Fitting an antibody to the RWD domain of GCN2

A binder at this site has to cover exposed hydrophobic side chains on β-strands while accommodating the acidic and basic residues among and around them. Burying the nonpolar surface is favorable, but taking water from a charge without offering it a partner is costly. The target was the RWD domain of the eIF-2-alpha kinase GCN2 from Arabidopsis thaliana, and the binder was an antibody Fv. Every structure and outcome here was computed, not measured.

Target sequence: EEITALSAIFQEDCKVVSDSRSPPQIAIKLRPYSKDMGYEDTDISAMLIVRCLPGYPYKCPKLQITPEQGLTTADAEKLLSLLEDQANSNAREGRVMIFNLVEAAQEFLSEI

Starting Fv: VH: QVQLQESGPGLVKPSETLSLTCTVSGFIVVLQIWHWVRQAPGKGLEWLGVIIGDDLAEYNTPFTSRLTISVDTSKNQFSLKLSSVTAADTAVYYCARSNNNAFDHWGQGTLVTVSS VL: EIVLTQSPDFQSVTPKEKVTITCRASQSVKKNLHWYQQKPDQSPKLLIKHASKLESGIPSRFSGSGSGTDFTLTINSLEAEDAATYYCQQAGLLTATFGQGTKLEIK

A model of the two together, with the target as the first chain:
């Protein structure tokens, strides 16, 4: 249900990787959103990897940030920390969270 | 500063497993997106698969049953294993990094010959 | 699943001439199409990224254009060192495909 919504919204920027042997993983390309033009062939991008563990959404997913372009290691660490804090907050309340994590990440990338 | 170097046996017997390692300097391996690409003699480039982080891998459809890509974070390396090889797997194998979908860093390539 | 078809497969060209190589995708890849040069016994080298962006260190005689399904690599004044095989490449999030290659030789 959440995965279907993510795929519809992010289309080619979202891929779900799952098989019978491992928990589902979701790869999402992160870009800043543009308030001015609605697009930018920008040099800022990163990949968010979300691994849902047994008990999601009451268990925090494992998160990884892979910087691709225009994102320093320090900024990637700050972003990861921000997302981990939000994931913990959502997990306490048993809320599905991946869309909210992506939105927070996009906002972060837009402000750097 | 950024260097990728393939290593492994240059000769592999049919039906055995081809195993290659890419040693990375200038990047932390779990923070980048890594690929294997091969090129049979006189032929074009063939994408084999990708790994992101330490365990998110996807493979080109013909190789899904035979190919494993993995990361060794302690050695800053990623690796390829291709099982049940035949002469058709003889090729130069390249490791590469992608950045926003383009392959901007390549290893030198290593020839692997599959022969009795 | 996405097939990239290059034209021509082979072209013999004269120095200082303009050379055009095309790449057609079986479905839209938007601007996510990249060009590589490979000289004999060398690794591929990225020339053009995202259809039209020249990679740092690549001579300005190389240019790229197109979007969607039809893409072009242009070499505006061919030099002898441009004899090579050229590949287009597209990528999805966790996939990639190369065209079959275009070999340029110098007359």
């Amino acid at each position: 249900e959440e995965i279907t919504a993510l795929s519809a919204i992010f289309q080619e920027d979202c891929k779900v990787v799952s098989d019978s042997r491992s928990p589902p993983q979701i790869a999402i390309k992160l870009r800043p959103y543009s308030k001015d033009m609605g697009y930018e062939d920008t040099d800022i991008s990163a990949m968010l990897i979300v691994r849902c563990l047994p008990g999601y959404p009451y268990k925090c997913p494992k998160l990884q940030i892979t910087p691709e372009q225009g994102l320093t290691t320090a900024d990637a660490e700050k972003l990861l920390s921000l997302l981990e804090d939000q994931a913990n907050s959502n997990a306490r309340e048993g809320r599905v969270m991946i869309f909210n994590l992506v939105e927070a990440a996009q906002e972060f990338l837009s402000e750097i | 500063q950024v260097q990728l170097q393939e290593s492994g046996p240059g000769l592999v017997k049919p039906s055995e497993t081809l195993s290659l390692t890419c040693t990375v300097s200038g990047f932390i391996v779990v923070l980048q997106i890594w690929h294997w690409v091969r090129q049979a003699p006189g032929k074009g480039l063939e994408w084999l698969g990708v790994i992101i982080g330490d365990d998110l891998a996807e493979y080109n459809t013909p190789f899904t049953s035979r190919l494993t890509i993995s990361v060794d974070t302690s050695k800053n390396q990623f690796s390829l294993k291709l099982s049940s090889v035949t002469a058709a797997d003889t090729a130069v194998y390249y490791c590469a990094r992608s950045n926003n979908n383009a392959f901007d860093h390549w290893g030198q390539g290593t020839l692997v010959t599959v022969s009795s | 699943e996405i097939v990239l078809t290059q034209s021509p497969d082979f072209q013999s060209v004269t120095p200082k001439e303009k050379v055009t190589i095309t790449c057609r995708a079986s479905q839209s890849v938007k601007k996510n199409l990249h060009w590589y040069q490979q000289k004999p016994d060398q690794s591929p080298k990225l020339l053009i990224k995202h259809a039209s962006k020249l990679e740092s260190g690549i001579p300005s005689r190389f240019s790229g254009s197109g979007s969607g399904t039809d893409f072009t690599l242009t070499i505006n004044s061919l030099e002898a060192e441009d004899a090579a095989t050229y590949y287009c490449q597209q990528a999805g999030l966790l996939t990639a495909t190369f065209g079959q290659g275009t070999k340029l030789e110098i007359k």

H: and L: mark the binder's heavy and light chains, and unprefixed residues belong to the target. Numbering is sequential along each chain. Each variant was built on and compared with the best design so far, called the template.

In the starting model, H:Ile52 and H:Leu56 of CDR-H2 covered Val17, Gln25, Met47, Ile49 and Thr66, while H:Asp55 paired with Arg51. CDR-H3 offered hydrogen bonds to Lys29, the Glu68 backbone and Gln69. L:Leu93 of CDR-L3 lay against the strands around Ala27, and L:Lys30 and L:Lys53 formed salt bridges with Glu12 and Asp41, respectively.

The first variant, H:p.Asp55Ser/H:p.Leu56Asn, ranked lower than the starting design. It removed the charge facing Arg51 and made polar a side chain that had rested on Val17, Gln25 and Ile49. Either loss could plausibly have mattered, but the complex was too uncertain to show what the new residues did.

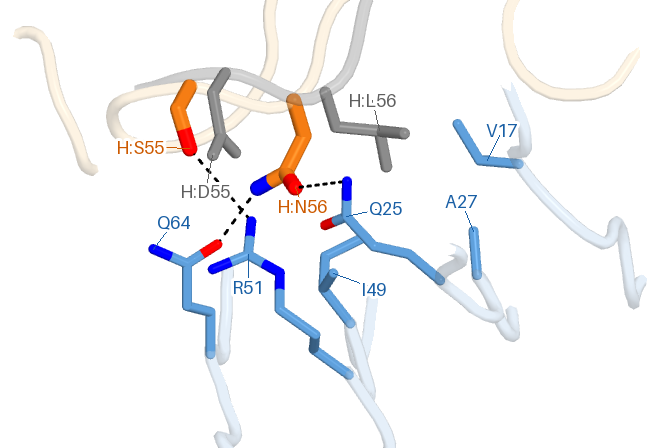
H:p.Asp55Ser/H:p.Leu56Asn near Val17, Gln25, Ile49 and Arg51, with old side chains gray, new ones orange and target residues blue. Each close-up shows one of several predicted models, with close polar atoms joined by dashes; the text follows the consensus of the predictions, so the two can differ.

H:p.Asp55Tyr/H:p.Glu58Gln left predicted binding about the same and was not kept. The salt bridge to Arg51 went, but H:Tyr55 leaned on Ile49 and Gln64, hydrogen-bonded to Thr66 and held Arg51 through its own backbone. H:Gln58 stayed on Val17 as the glutamate had. Elsewhere, H:Ile52 left Ile49, and the bond to Gln69 passed from H:Asn99 to H:Asn100. The tyrosine's contacts may have repaid the lost ion pair.

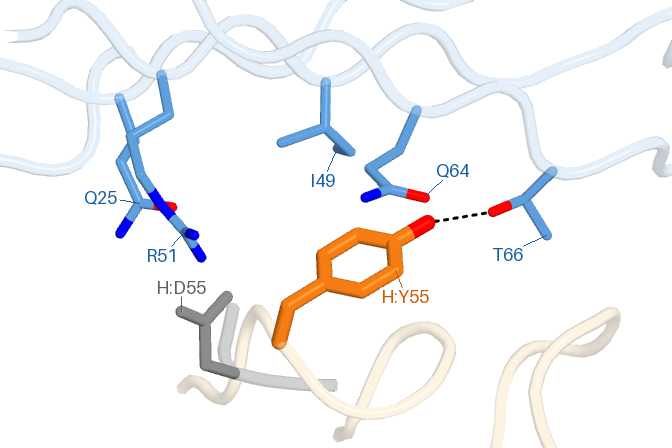
H:p.Asp55Tyr with Ile49, Arg51, Gln64 and Thr66.

H:p.Leu56Phe/H:p.Ala57Pro was predicted to be harmless but no better, so the template stood. H:Leu56 had covered Val17, Gln25 and Ile49, whereas H:Ala57 had only grazed Val17. Phenylalanine preserves hydrophobic character and proline restricts the backbone, but no reliable placement emerged to show how the loop accommodated them.

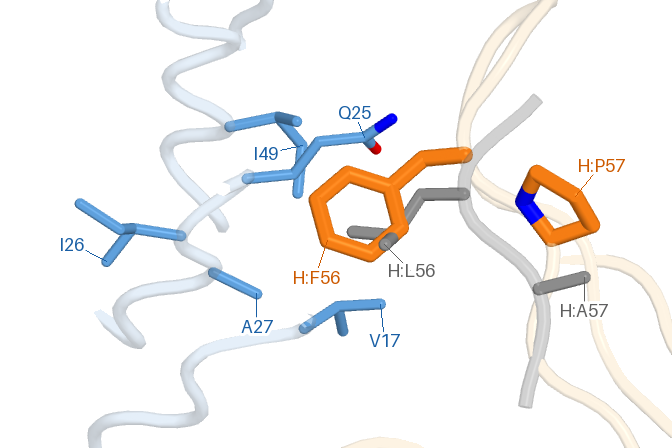
H:p.Leu56Phe/H:p.Ala57Pro beside Val17, Gln25, Ala27 and Ile49.

With H:p.Asn99Asp/H:p.Asn101Thr in CDR-H3, predicted affinity fell. H:Asn99 had hydrogen-bonded to Gln69 and the Glu68 backbone, and H:Asn101 to Lys29. The new arrangement could not be modelled with confidence. Aspartate lacks the amide's hydrogen-bond donor and might have been repelled by Glu68, while threonine might have been too short to reach Lys29.

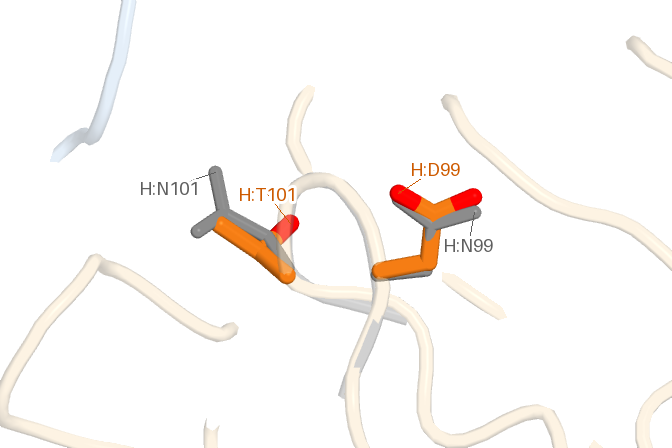
H:p.Asn99Asp/H:p.Asn101Thr with the old binder laid onto the new pose and no target residue near enough to draw.

H:p.Ile52Leu/L:p.Leu93Pro was predicted to weaken binding. H:Ile52 had sat on Met47, Ile49 and Thr66, and L:Leu93 had spanned Cys14, Lys15, Ala27, Lys29 and Met47. Proline was the more suspect swap, since it offers less reach and can distort a loop, but without a trustworthy structure that remained a chemical guess.

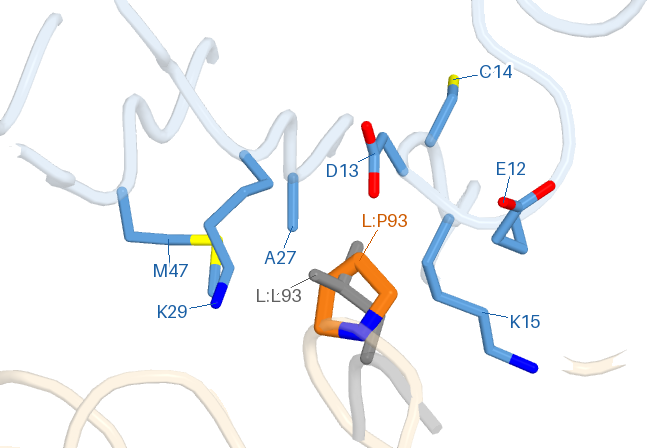
L:p.Leu93Pro facing Cys14, Lys15, Ala27, Lys29 and Met47.

The pair H:p.Asn100Lys/L:p.Thr95Glu ranked lower, leaving the starting design as the template. H:Asn100 had hydrogen-bonded to Lys29, while L:Thr95 in CDR-L3 had no lasting partner on the target. The variant's binding geometry was unresolved, although a lysine placed near Lys29 and Arg31 would be expected to meet repulsion.

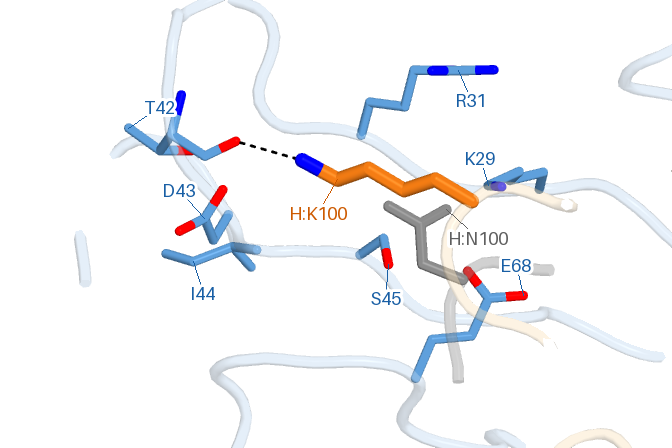
H:p.Asn100Lys with Lys29, Arg31, Asp43, Ser45 and Glu68.

For H:p.Asn100Asp/L:p.Leu93Phe, predicted binding was far stronger, and this variant became the template. Where asparagine had offered a hydrogen bond to Lys29, H:Asp100 formed salt bridges with Lys29 and Arg31. It also hydrogen-bonded to Gln69 and, through its backbone, to Glu68, whose like charge lay close by. L:Phe93 kept the leucine's contacts and extended them to Glu12, Asp13 and Ile28.

The surroundings adjusted too. H:Leu31 gained packing against Gln64 and a backbone hydrogen bond to Thr66, and H:Glu58 left Val17 to pair with Lys15, while H:Ile33 lost Glu68 and H:Leu56 lost Ile49. Better charge matching and a broad ring against the strands were both likely contributors, but their shares could not be separated.

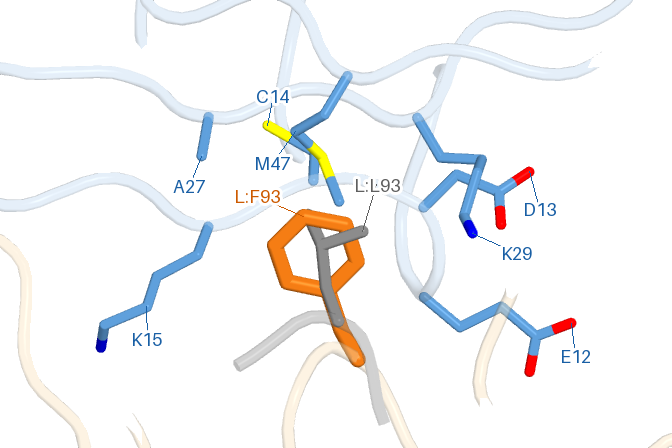
L:p.Leu93Phe among Glu12, Asp13, Cys14, Lys15, Ala27, Lys29 and Met47.

H:p.Val30Thr/H:p.Glu58Asp ranked level with the new template and was set aside. In CDR-H1, the backbone hydrogen bond from H:Val30 to Gln64 gave way to a faint touch, and H:Leu31 also slipped off Gln64. H:Asp58 retained the packing and salt bridge with Lys15, suggesting that the shorter acid sufficed. New bonds from H:Asn99 to the Glu68 and Gln69 backbones, with L:Lys31 settling on Met37, may have balanced the losses.

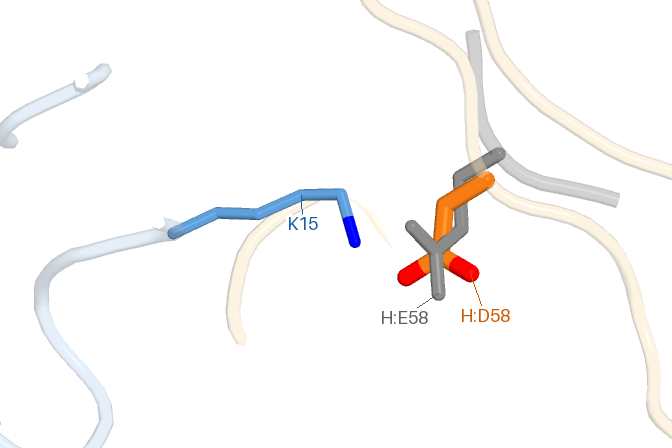
H:p.Glu58Asp beside Lys15.

H:p.Glu58Asp/L:p.Gly92Asn made no appreciable difference to predicted affinity, and the template stayed. Aspartate again took over the pairing with Lys15. L:Asn92 just reached Glu12, where glycine had made no stable contact. H:Leu56 picked up Ala27, L:Leu94 met Lys15 and H:Asn99 bonded to the Glu68 backbone, yet these additions brought no evident advantage.

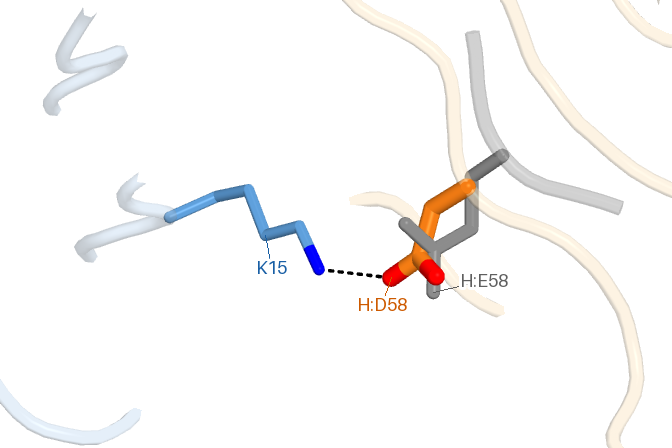
The old and new side chains of H:p.Glu58Asp, with Lys15.

H:p.Asp55Leu/L:p.Ser52Arg was predicted to be harmful. H:Leu55 lay against Gln25, Ile49 and Arg51 but could not replace the salt bridge to that arginine. In CDR-L2, neither L:Ser52 nor L:Arg52 engaged the target steadily. H:Leu31 lost Gln64 and H:Ile52 lost Met47, although L:Lys31 gained an ion pair with Asp41. Unlike the earlier tyrosine, leucine made no compensating hydrogen bonds, which may explain the difference, though an indirect effect of L:Arg52 was also possible.

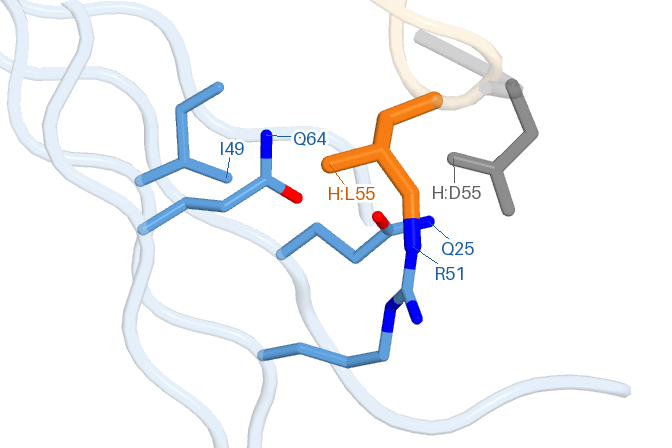
H:p.Asp55Leu with Gln25, Ile49, Arg51 and Gln64.

The variant H:p.Gln32His/H:p.Asn99Phe ranked far lower. H:Gln32 in CDR-H1 had only brushed Thr66, and H:Asn99 had rested against Glu68. No dependable complex was obtained. A bulky ring may have fitted poorly beside polar Glu68 and Gln69, and both variants that replaced H:Asn99 had fared worse, although each carried another swap.

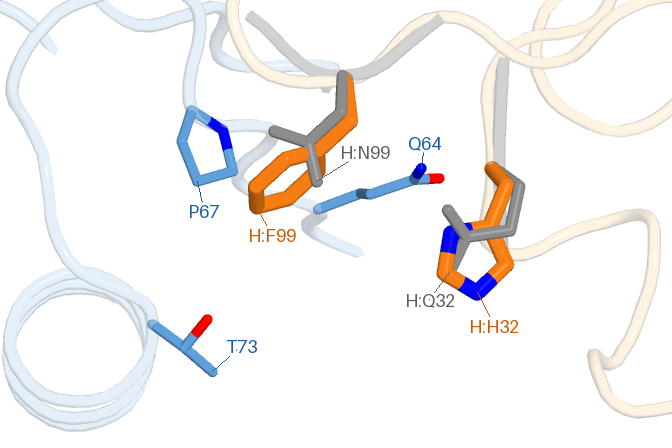
H:p.Gln32His/H:p.Asn99Phe with Gln64, Pro67 and Thr73, the old binder laid onto the new pose.

With H:p.Val30Thr/H:p.Ala57Thr, predicted affinity rose slightly, and both swaps entered the template. This time H:Thr30 preserved the backbone hydrogen bond to Gln64. H:Thr57 made glancing contact with Lys15, where alanine had had no steady partner, and H:Asn99 gained a hydrogen bond to Gln69. Neither new hydroxyl had an obvious role, so the contacts explained little of this small gain.

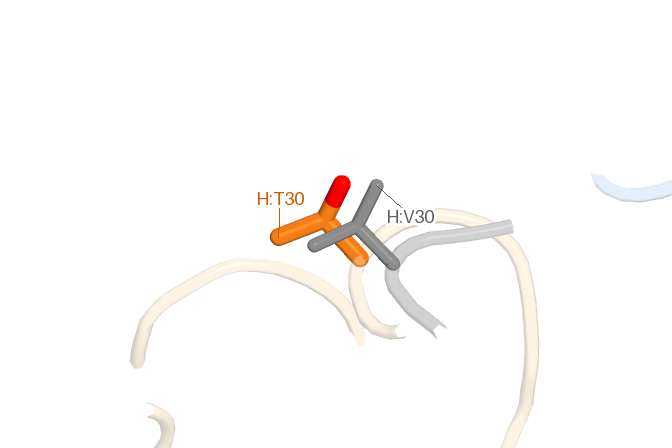
H:p.Val30Thr, with no target residue near enough to draw.

H:p.Thr57Leu/L:p.Phe93Asn gave weaker predicted binding and was dropped. H:Leu57 merely exchanged a marginal contact with Lys15 for one with Val17. L:Asn93 hydrogen-bonded to the Glu12 backbone and lay against that residue, but gave up the rest of the ring's footprint, including Cys14, Ala27 and Met47. CDR-H1 also lost its hold on Gln64 and Thr66. The likeliest reading was that polar bonds at the edge could not replace broad packing on the strands.

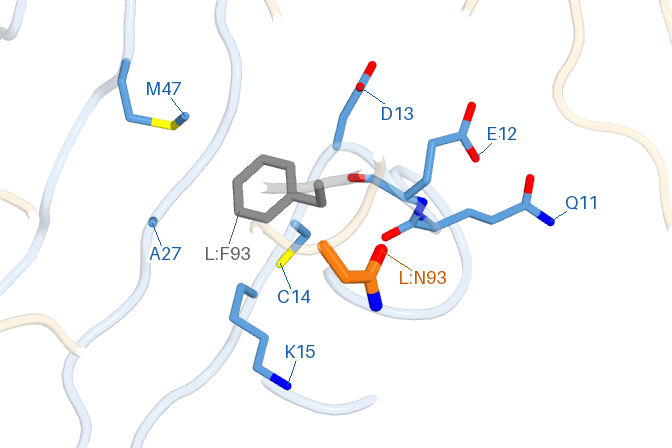
L:p.Phe93Asn near Glu12, Asp13, Cys14, Lys15, Ala27 and Met47.

H:p.Ile52Leu/H:p.Glu58Asp was predicted to be slightly helpful and became the template. H:Leu52 kept the isoleucine's contact with Ile49 but not Met47, and H:Asp58 maintained the salt bridge to Lys15. The bond to Gln69 moved from H:Asn99 to H:Asp100, which let go of Ser45, and L:Phe93 lost Lys29. These changes did not readily account for an improvement. They did show that H:Leu52 could be tolerated, adding to the suspicion that L:Pro93 had caused the earlier decline.

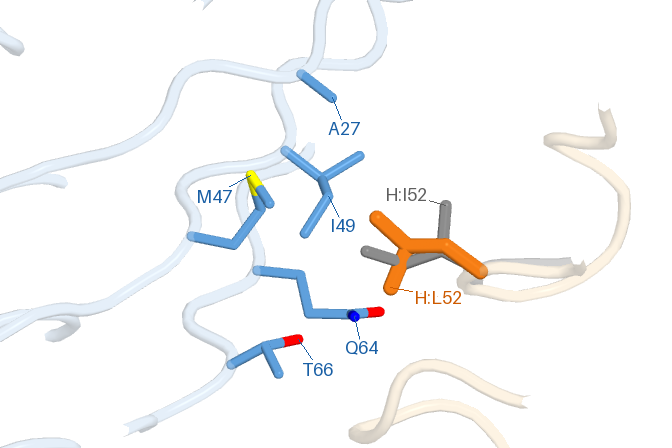
H:p.Ile52Leu with Ala27, Met47, Ile49, Gln64 and Thr66.

H:p.Leu56Phe/H:p.Asn101Asp ranked about the same and was not adopted. H:Phe56 added Ile26, Ala27 and Ile49 to the leucine's contacts with Lys15, Val17 and Gln25, and H:Asp101 turned a slight touch on Lys29 into a salt bridge. Packing was also gained on Met47 and Pro67, but H:Thr30 and H:Leu31 lost their backbone bonds to Gln64 and Thr66. Gains in one region may have been paid for in another.

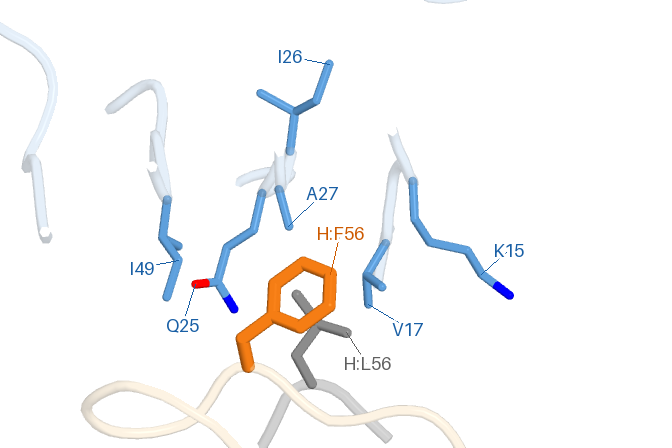
H:p.Leu56Phe among Lys15, Val17, Gln25, Ile26, Ala27 and Ile49.

After H:p.Gln32His/L:p.Gly92Asn, predicted binding was essentially unchanged, and the template was retained. H:His32 skimmed Thr66 and Pro67 as glutamine had, and L:Asn92 again added only a light touch on Glu12. CDR-H1 contacts with Gln64 were lost, while others appeared at Ala27, Ser45 and Gln69. That histidine was tolerated here pointed to H:Phe99 as the likelier cause of the earlier large fall.

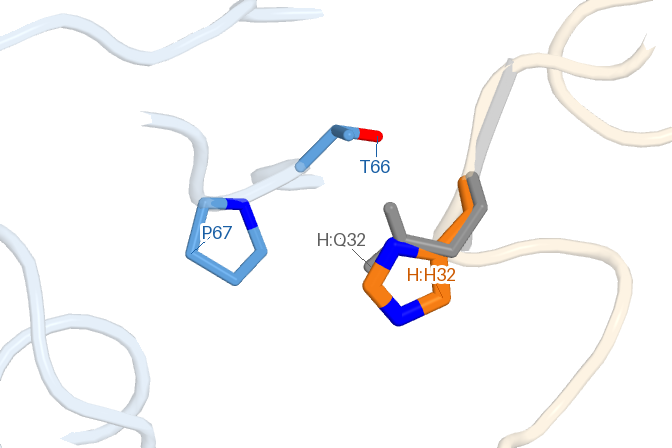
H:p.Gln32His beside Thr66 and Pro67.

The best design overall thus carried H:p.Val30Thr/H:p.Ile52Leu/H:p.Ala57Thr/H:p.Glu58Asp/H:p.Asn100Asp/L:p.Leu93Phe. It ranked far higher than the start, and its interface was predicted with moderate confidence.

Final Fv: VH: QVQLQESGPGLVKPSETLSLTCTVSGFIVTLQIWHWVRQAPGKGLEWLGVILGDDLTDYNTPFTSRLTISVDTSKNQFSLKLSSVTAADTAVYYCARSNDNAFDHWGQGTLVTVSS VL: EIVLTQSPDFQSVTPKEKVTITCRASQSVKKNLHWYQQKPDQSPKLLIKHASKLESGIPSRFSGSGSGTDFTLTINSLEAEDAATYYCQQAGFLTATFGQGTKLEIK

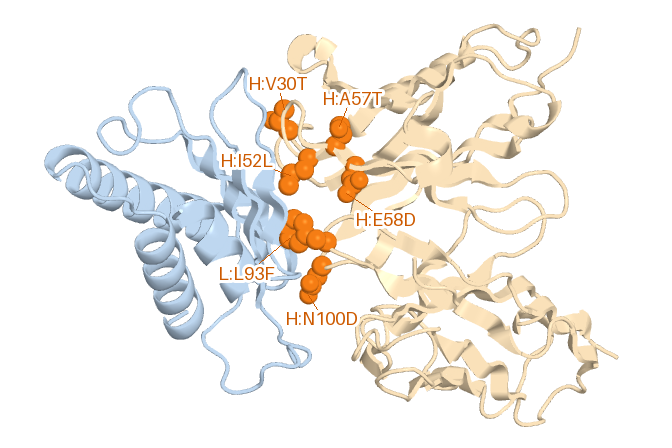
The whole final complex, with the target pale blue, the binder pale orange and side chains that differ from the start as orange spheres.

Above all, the predictions favored an aspartate at H:100, facing Lys29 and Arg31, together with an aromatic ring at L:93, spread over Cys14, Lys15, Ala27 and Met47. Around that pair, they favored hydrophobic side chains at H:52 and H:56 to cover Ile49 and Val17, an acid of either length at H:58 for Lys15, and an aspartate at H:55 for Arg51, with a hydrogen-bonding tyrosine a tolerated alternative. A small neutral amide at H:99, backbone bonds from H:30 and H:31 to Gln64 and Thr66, and the pairing of L:Lys30 with Glu12 completed the preferred interface.

The choices to avoid, all inferred from paired swaps, were lysine at H:100, proline or a small polar residue at L:93, an acid or bulky ring at H:99, and stripping CDR-H2 of its charge or hydrophobic cover without compensation. Extra contacts alone did not reliably raise predicted affinity, particularly when they were peripheral or came with a loosening of another loop.